# Mutating an antibody Fv against Shewanella TusB

A glutamate on one helix of TusB, a sulfurtransferase complex subunit from Shewanella, sat in a small nest of antibody hydroxyl groups in the starting model. All structures and outcomes here are computed rather than measured, with each effect resting on how a structure predictor rated the interface.

Target sequence: MNVLHHISTSTNQDNALAVCLAYVQQDDTIVLSGDAVYPLAQGLQQHDYLHQYSVKLIENDVVARGLSEHYQNHQLISYDEFVSLTLVHKKVISW

Starting Fv: VH: QVQLQESGPGLVAPSQSLSITCTVSGFSLTSYRVNWVRQPPGKGLEWLGMISTYGITNYNSALKSRLSISKDNSKSQVFLKMNSLHTDDTARYYCARTALDALDYWGQGTTLTVSS VL: DIVLTQSPASLSASVGETVTITCRASGNAFGILAWYQQKQGKSPQLLVYYADLLADGVPSRFSGSGSGTQYSLKINSLQPEDFGSYYCQHSYYNKLTFGGGTKLEIK

Predicted structure:
């Protein structure tokens, strides 16, 4: 089942990413928006989810936080592209 | 109603620079990313690079040193510049729009011949 | 970077036959694979995206499938207008790569 997982909070705010990663399937897509685009806090052992799964980041949120160089090799999408993604996935889960 | 159209010089001498313009209509450059793709005669498709909605560029690693992509959102135009042309750069050059990780609309392409 | 290997490089088939073209990715493509048809002298046209979703207006005799590193385009009941070249494509981060192409000739 192809599921779109949407995460909008940082690991300093809650455990949404950790819970999502416990349930995500290999062909699912993860979209990070808002504060979720901040890099993982120090002390979290590496779940290299950015390379293990299809992960997309909202470009506006990355640019607004000054993270463009950090994510120069990652897939950035517009909000319009995110809306289009929700239409082609069987299920959308916001964590 | 979505359209992309390339325009360029047609014939250029070796060592000179190429400038091609992609003019788009039916969508906004603030909503969709645009790619450049070329196809040498009788050969396959080669991705050259992309410009994001915020103007972040990414390029084919083998050509990166010679490529520059920019855009003007208000004129609905995307620009490709390639320096230090060689006869191997002879190709049809396309611009194409990204949708859902694919290229859903393509221009008709413009032919560049690099010849002395 | 992901490399796409298409096979066969060329094939011939008769009208009414079913053909399958394959695309192998050098690493997991996550179902992010598109197929294009290019008729001679024309721009490529999107046929399939996300491995198995047909683009608008594409006849139902076309179908895509696959996951991981192995993907296929199938054309049922081949028609004369189906001749041309076919390309697979993957998006990896903010880069795109194309397969080498498959030329389909109709007998």
């Amino acid at each position: 089942m192809n599921v779109l997982h949407h995460i909008s909070t940082s690991t300093n705010q809650d455990n949404a990413l950790a819970v999502c990663l416990a349930y995500v399937q290999q062909d699912d897509t993860i979209v990070l928006s808002g504060d979720a685009v901040y890099p993982l806090a120090q002390g979290l052992q590496q779940h290299d989810y950015l390379h293990q799964y299809s992960v997309k980041l909202i470009e506006n949120d990355v640019v607004a936080r000054g993270l463009s160089e950090h994510y120069q090799n990652h897939q950035l999408i517009s909000y319009d592209e995110f809306v289009s993604l929700t239409l082609v996935h069987k299920k959308v889960i916001s964590w | 109603q979505v359209q992309l159209q390339e325009s360029g010089p047609g014939l250029v001498a070796p060592s000179q620079s190429l400038s091609i313009t992609c003019t788009v209509s039916g969508f906004s450059l603030t909503s969709y990313r645009v790619n450049w793709v070329r196809q040498p005669p009788g050969k396959g498709l080669e991705w050259l690079g992309m410009i994001s909605t915020y103007g972040i560029t990414n390029y084919n690693s083998a050509l990166k040193s010679r490529l520059s992509i920019s855009k003007d959102n208000s004129k609905s135009q995307v620009f490709l510049k390639m320096n230090s042309l060689h006869t191997d750069d002879t190709a049809r050059y396309y611009c194409a729009r990204t949708a859902l990780d694919a290229l859903d609309y393509w221009g008709q392409g413009t032919t560049l011949t690099v010849s002395s | 970077d992901i490399v796409l290997t298409q096979s066969p490089a060329s094939l011939s088939a008769s009208v009414g036959e079913t053909v399958t073209i394959t695309c192998r990715a050098s690493g997991n493509a996550f179902g992010i694979l598109a197929w294009y048809q290019q008729k001679q002298g024309k721009s490529p046209q999107l046929l399939v995206y996300y491995a198995d979703l047909l683009a608008d207006g594409v006849p139902s005799r076309f179908s895509g499938s696959g996951s991981g590193t192995q993907y296929s385009l199938k054309i049922n009941s081949l028609q004369p207008e189906d001749f041309g070249s076919y390309y697979c494509q993957h998006s990896y981060y903010n880069k795109l790569t194309f397969g080498g192409g498959t030329k389909l000739e109709i007998k």

Numbering is sequential along each chain. HC and LC mark the antibody's heavy and light chains, and unprefixed residues belong to TusB.

That glutamate, E59, hydrogen-bonded to HC S52 and HC T53. Elsewhere, HC R33 formed a salt bridge with E81, and HC D101 formed one with K56. HC L100 and LC Y50 lay against L85 and V88, LC F30 covered Q52 through S54, and CDR-L3 met the target loop around H74. Each candidate was made from, and compared with, the working design, meaning the best one so far.

## HC Y54->R

HC Y54->R was predicted to be harmless. In CDR-H2, the tyrosine had rested against E59, N60 and V63 and hydrogen-bonded to N60. Arginine, with its long stem and polar tip, did the same, suggesting that an aromatic ring was optional here. The working design stayed as it was.

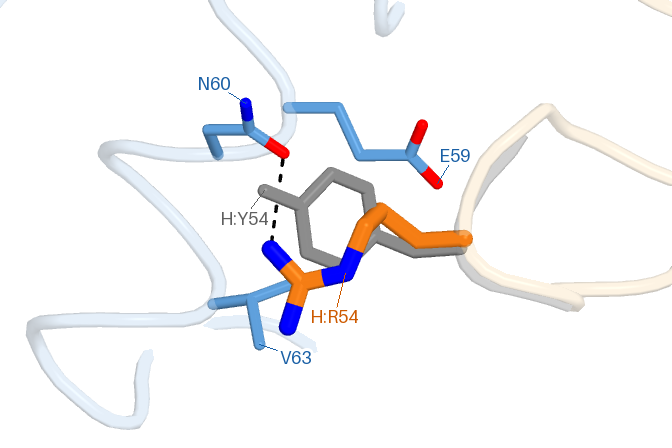
HC Y54->R beside E59, N60 and V63, with the old side chain gray, the new one orange and target residues blue. In every panel, a dashed line is a polar contact in that particular model; some don't hold up in repeat predictions, and the text doesn't count them.

## HC T53->S / HC I56->H / LC F30->R

HC T53->S / HC I56->H / LC F30->R was far less likely to bind, by the model, and was dropped. HC T53 had bonded to E59, HC I56 had grazed the same area, and LC F30 had covered Q52, Y53 and S54. The candidate could not be placed reliably. Replacing a packed ring with a charge is a plausible cost, but the mutations cannot be separated.

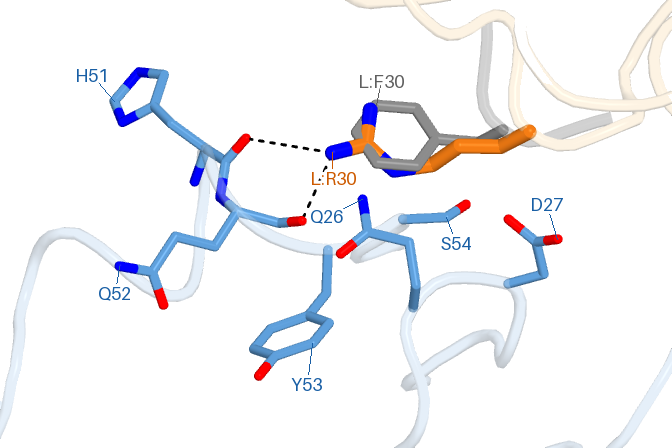
LC F30->R with target Q26, D27 and H51 through S54.

## LC Y49->F

The predicted effect of LC Y49->F was neutral, and it was not adopted. This framework tyrosine only brushed V88, and phenylalanine made no consistent target contact. The hydroxyl apparently contributed little.

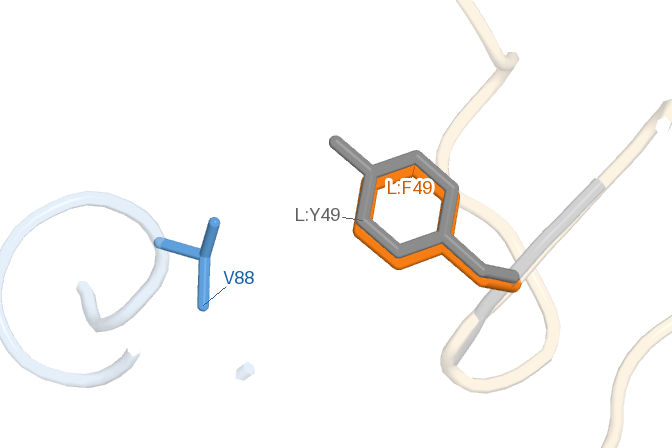
LC Y49->F near target V88.

## LC Y49->P

LC Y49->P was predicted to bind much more weakly and was rejected. No dependable binding mode emerged. Losing a faint touch on V88 hardly explains this, since phenylalanine lost it too. More likely, proline, which restricts the backbone and lacks an amide hydrogen, disturbed the framework leading into CDR-L2.

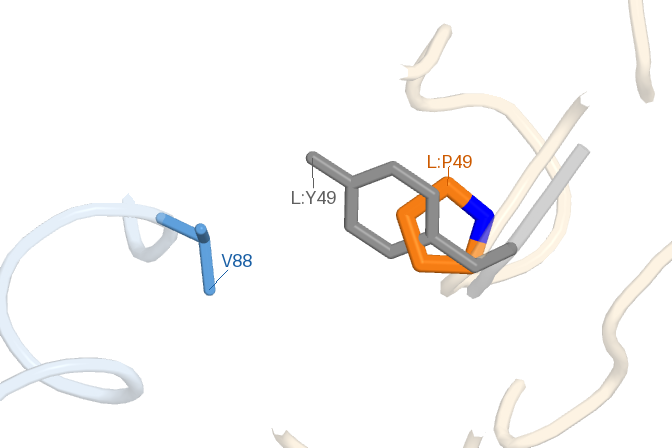
LC Y49->P near target V88.

## LC N94->D

LC N94->D left predicted binding about the same and was not kept. The CDR-L3 asparagine had hydrogen-bonded to the backbone of H74 and L76. Aspartate, nearly identical in shape, held on to L76 and gave up H74, while packing against Q75 and bonding to it through its own main chain.

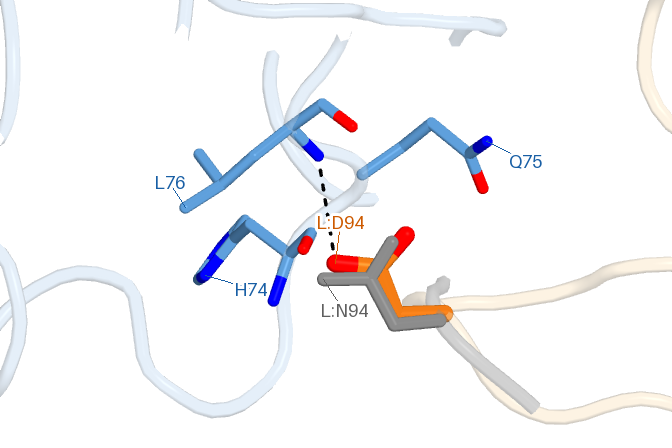
LC N94->D beside target H74, Q75 and L76.

## HC S52->N

HC S52->N was predicted to be harmful, so the serine stayed. Its hydroxyl had hydrogen-bonded to E59, and with asparagine the model found no convincing arrangement. An amide can also donate to a carboxylate, so the trouble may have been its extra size and different reach.

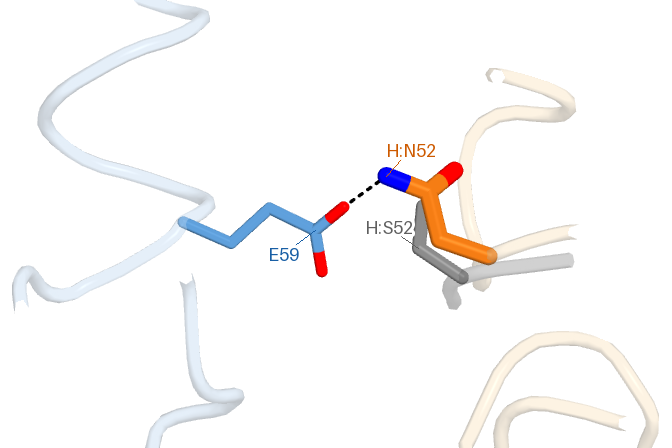
HC S52->N near target E59.

## HC N58->R

HC N58->R was predicted to bind much more tightly and became the working design. Asparagine at this CDR-H2 position had scarcely reached Q72. Arginine lay along Q72 and hydrogen-bonded to the backbone of Y71 and H74.

Exposed backbone carbonyls suit a guanidinium group, which can donate in several directions, and the longer side chain probably brought them within range. The gain came even though HC S31 lost its backbone bond to S78 and HC L100 slipped off V88.

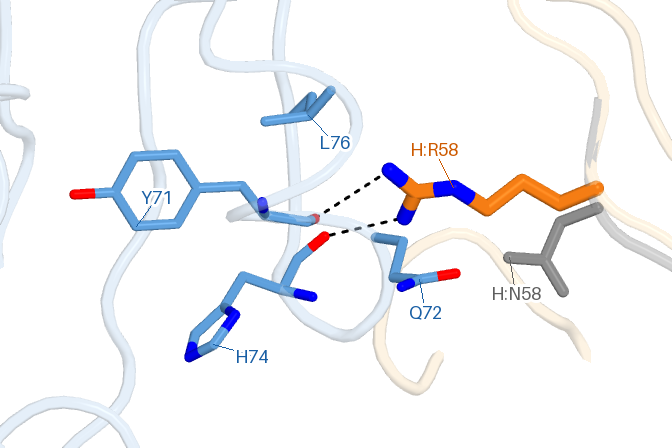
HC N58->R with target Y71, Q72, H74 and L76.

## HC L100->I

With HC L100->I, the predicted effect was negative, and leucine was retained. Both side chains packed against S84 and L85 from CDR-H3, so the contacts do not explain the difference. Isoleucine branches closer to the backbone and may have fitted the loop or the target helix less comfortably.

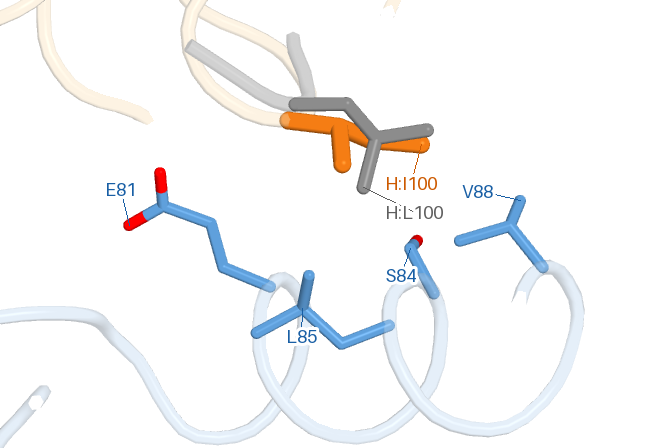
HC L100->I beside target E81, S84, L85 and V88.

## LC I32->F / LC L53->K / LC S91->Y

LC I32->F / LC L53->K / LC S91->Y was predicted to be very harmful and was discarded. Phenylalanine packed on K56 and L85, turning a marginal position into a close contact, but HC L100 lost its hold on L85. Lysine only skimmed V88, where leucine had packed, and tyrosine engaged Q75 no more than serine had. Crowding and poorer hydrophobic cover are both possible, with no single mutation isolated.

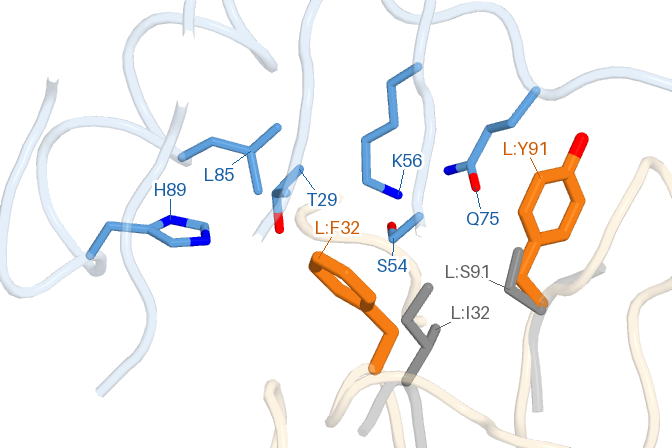
LC I32->F / LC S91->Y among target T29, S54, K56, Q75, L85 and H89.

## LC Y93->W

By the model, LC Y93->W was about as likely to bind as the working design, which stood. Tryptophan covered H51, N73 and H74 as tyrosine had, trading a hydrogen bond to H51 for one to the N73 backbone. The larger ring fitted but offered no evident advantage.

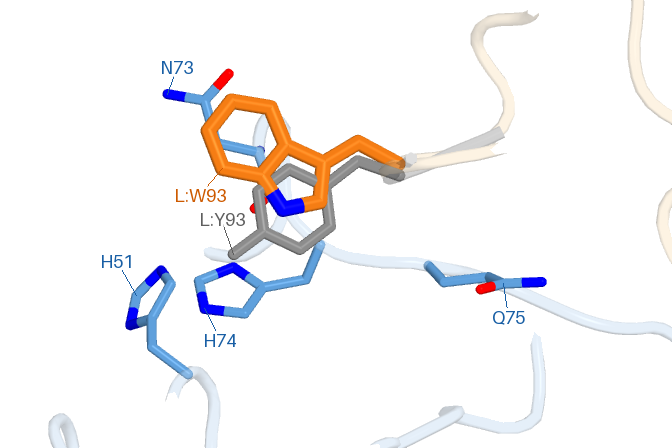
LC Y93->W with target H51, N73, H74 and Q75.

## HC L100->G

HC L100->G was predicted to bind more weakly and was set aside. Leucine's packing on S84 and L85 vanished, and glycine made no lasting contact. Together with the isoleucine result, this suggests that both nonpolar bulk and its shape mattered.

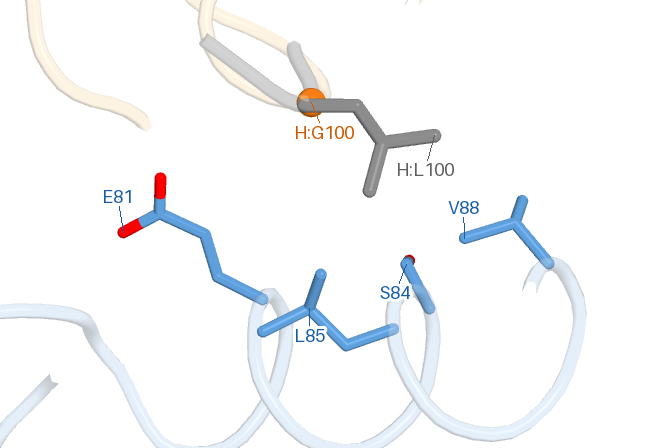
HC L100->G beside target E81, S84, L85 and V88.

## LC N94->T

The predicted effect of LC N94->T was strongly negative, so asparagine remained. Threonine still packed on Q75 and added a main-chain bond to it, but lost the hydrogen bond to the L76 backbone. HC R58 also let go of H74. Aspartate had preserved the L76 bond in the earlier background, so a side-chain carbonyl or carboxylate at that reach may be what this loop needs.

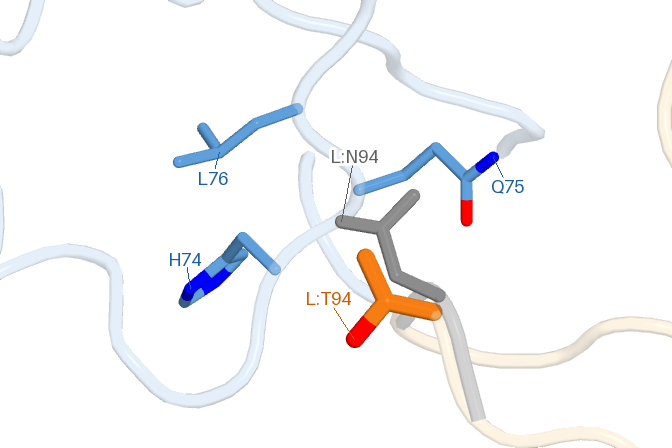
LC N94->T beside target H74, Q75 and L76.

## HC D101->Y

HC D101->Y made binding far less likely, by the model, and was rejected. The CDR-H3 aspartate had paired with K56 and hydrogen-bonded to Q75. Tyrosine merely packed against those residues and I77, and HC T53 lost its bond to E59. New backbone bonds from CDR-L3 to Q75 did not compensate. A compact negative charge seems better suited to this spot than a large ring.

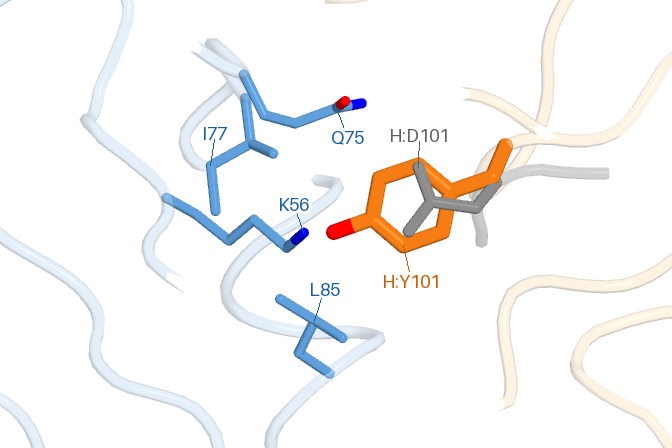
HC D101->Y with target K56, Q75, I77 and L85.

## HC Y54->H / LC Y93->D / LC K95->R

HC Y54->H / LC Y93->D / LC K95->R was predicted to be helpful, and all three mutations entered the working design. Histidine preserved tyrosine's packing on E59 and N60 and its bond to N60. Aspartate stayed against N73 and H74 but gave up H51. Arginine came lightly against Q72 and N73, where lysine had made no stable contact. These changes do not clearly explain the gain, and none can take individual credit.

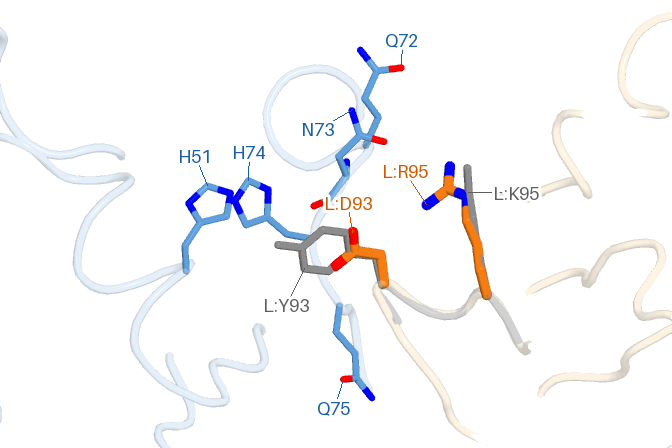
LC Y93->D / LC K95->R near target H51 and Q72 through Q75.

## HC I56->T / LC N94->G / LC R95->K

HC I56->T / LC N94->G / LC R95->K was predicted to bind far more weakly and went no further. HC I56 had been packing on E59, LC N94 had held Q75 and the L76 backbone, and LC R95 had been peripheral. The candidate had no trustworthy placement. Removing the asparagine side chain is a suspect, given the threonine result, but the other mutations may have contributed.

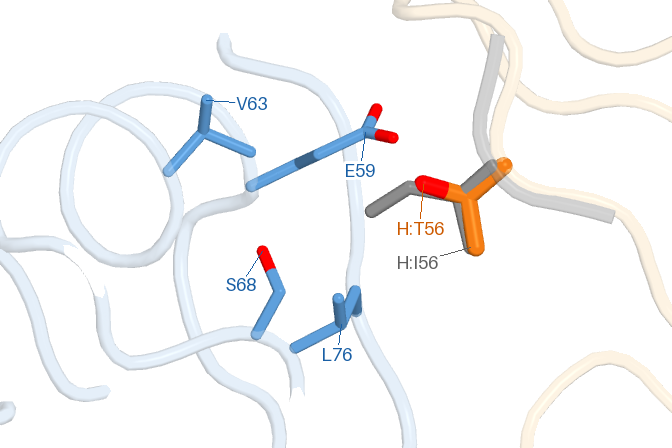
HC I56->T with target E59, V63, S68 and L76.

## LC I32->K

LC I32->K was predicted to be harmless, without displacing the working design. The CDR-L1 isoleucine had just grazed S54 and K56. Lysine hydrogen-bonded to Q75 but put a positive charge near K56. Meanwhile, LC Y50 gained a bond to K56 and left V88, and HC R58 settled against L76. Gains and costs may have cancelled.

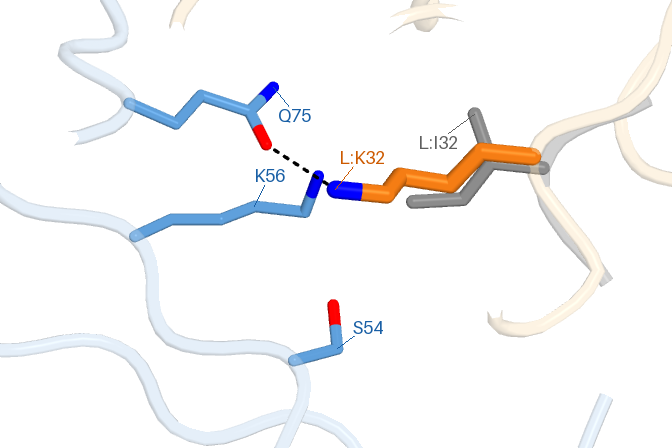
LC I32->K near target S54, K56 and Q75.

## HC R33->K / HC T53->P / LC R95->I

For HC R33->K / HC T53->P / LC R95->I, the predicted effect was negative, and nothing was carried forward. Lysine maintained the E81 salt bridge and added a bond to the L76 backbone. Proline had no hydroxyl to continue threonine's bond to E59, and isoleucine lost the light contact with Q72 and N73. The missing E59 bond is a reasonable, though untested, explanation.

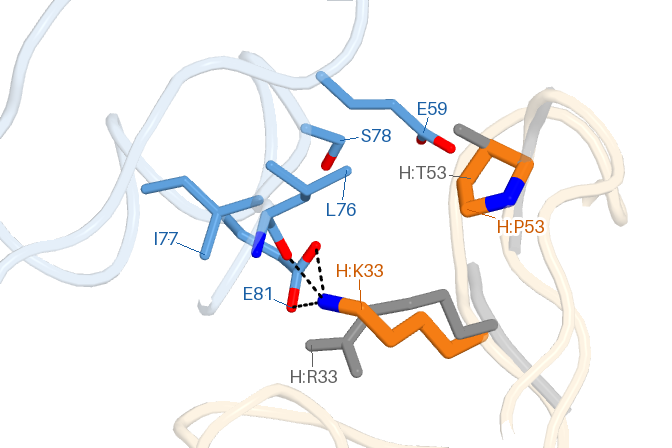
HC R33->K / HC T53->P with target E59, L76, I77, S78 and E81.

## HC R33->Y

HC R33->Y was predicted to bind more tightly and was adopted. This CDR-H1 position gave up its salt bridge with E81. Instead, tyrosine hydrogen-bonded to E59 and packed on E59, L76 and I77. HC H54 also gained bonds to E59, and HC S31 recovered its backbone bond to S78. A ring covering nonpolar residues while donating to the glutamate apparently outweighed the ion pair.

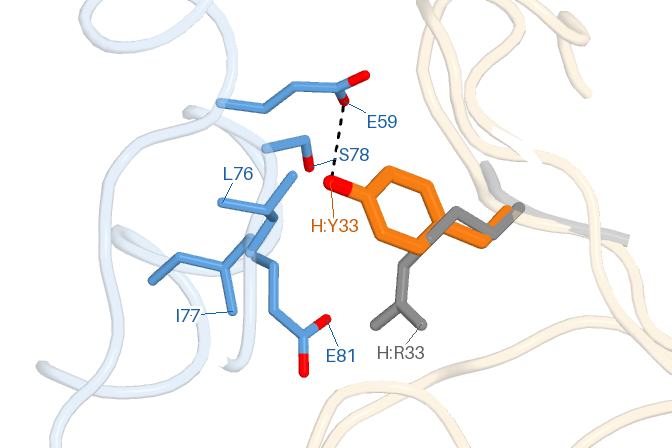
HC R33->Y with target E59, L76, I77, S78 and E81.

## The resulting design

The best design carried HC R33->Y / HC Y54->H / HC N58->R / LC Y93->D / LC K95->R. It was predicted to bind much more tightly than the start, with a confidently modelled interface.

Final Fv: VH: QVQLQESGPGLVAPSQSLSITCTVSGFSLTSYYVNWVRQPPGKGLEWLGMISTHGITRYNSALKSRLSISKDNSKSQVFLKMNSLHTDDTARYYCARTALDALDYWGQGTTLTVSS VL: DIVLTQSPASLSASVGETVTITCRASGNAFGILAWYQQKQGKSPQLLVYYADLLADGVPSRFSGSGSGTQYSLKINSLQPEDFGSYYCQHSYDNRLTFGGGTKLEIK

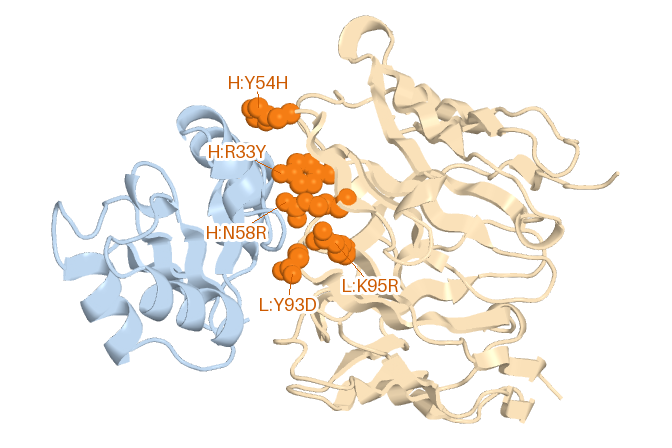
The whole final complex, with TusB pale blue, the Fv pale orange and side chains that differ from the start as orange spheres.

## What TusB wants from a binder

The predictions favor surrounding E59 with well-placed hydrogen-bond donors: small hydroxyl side chains at HC 52 and 53, and a tyrosine at HC 33 that also covers L76 and I77. HC 54 accepted several side chains able to pack there and bond to N60.

Along the stretch from Y71 to L76, they favor gripping the backbone, with a long arginine at HC 58 and asparagine, or possibly aspartate, at LC 94. The charge pair best supported was HC D101 with K56, whereas the bridge to E81 was replaceable. The helix bearing L85 and V88 suited leucine at HC 100, with LC Y50 alongside. LC F30 covered Q52 through S54, though its importance was never tested alone.

The model argues against enlarging HC S52, swapping HC D101 for a ring, shrinking or reshaping HC L100, putting threonine at LC 94, and placing proline at framework position LC 49.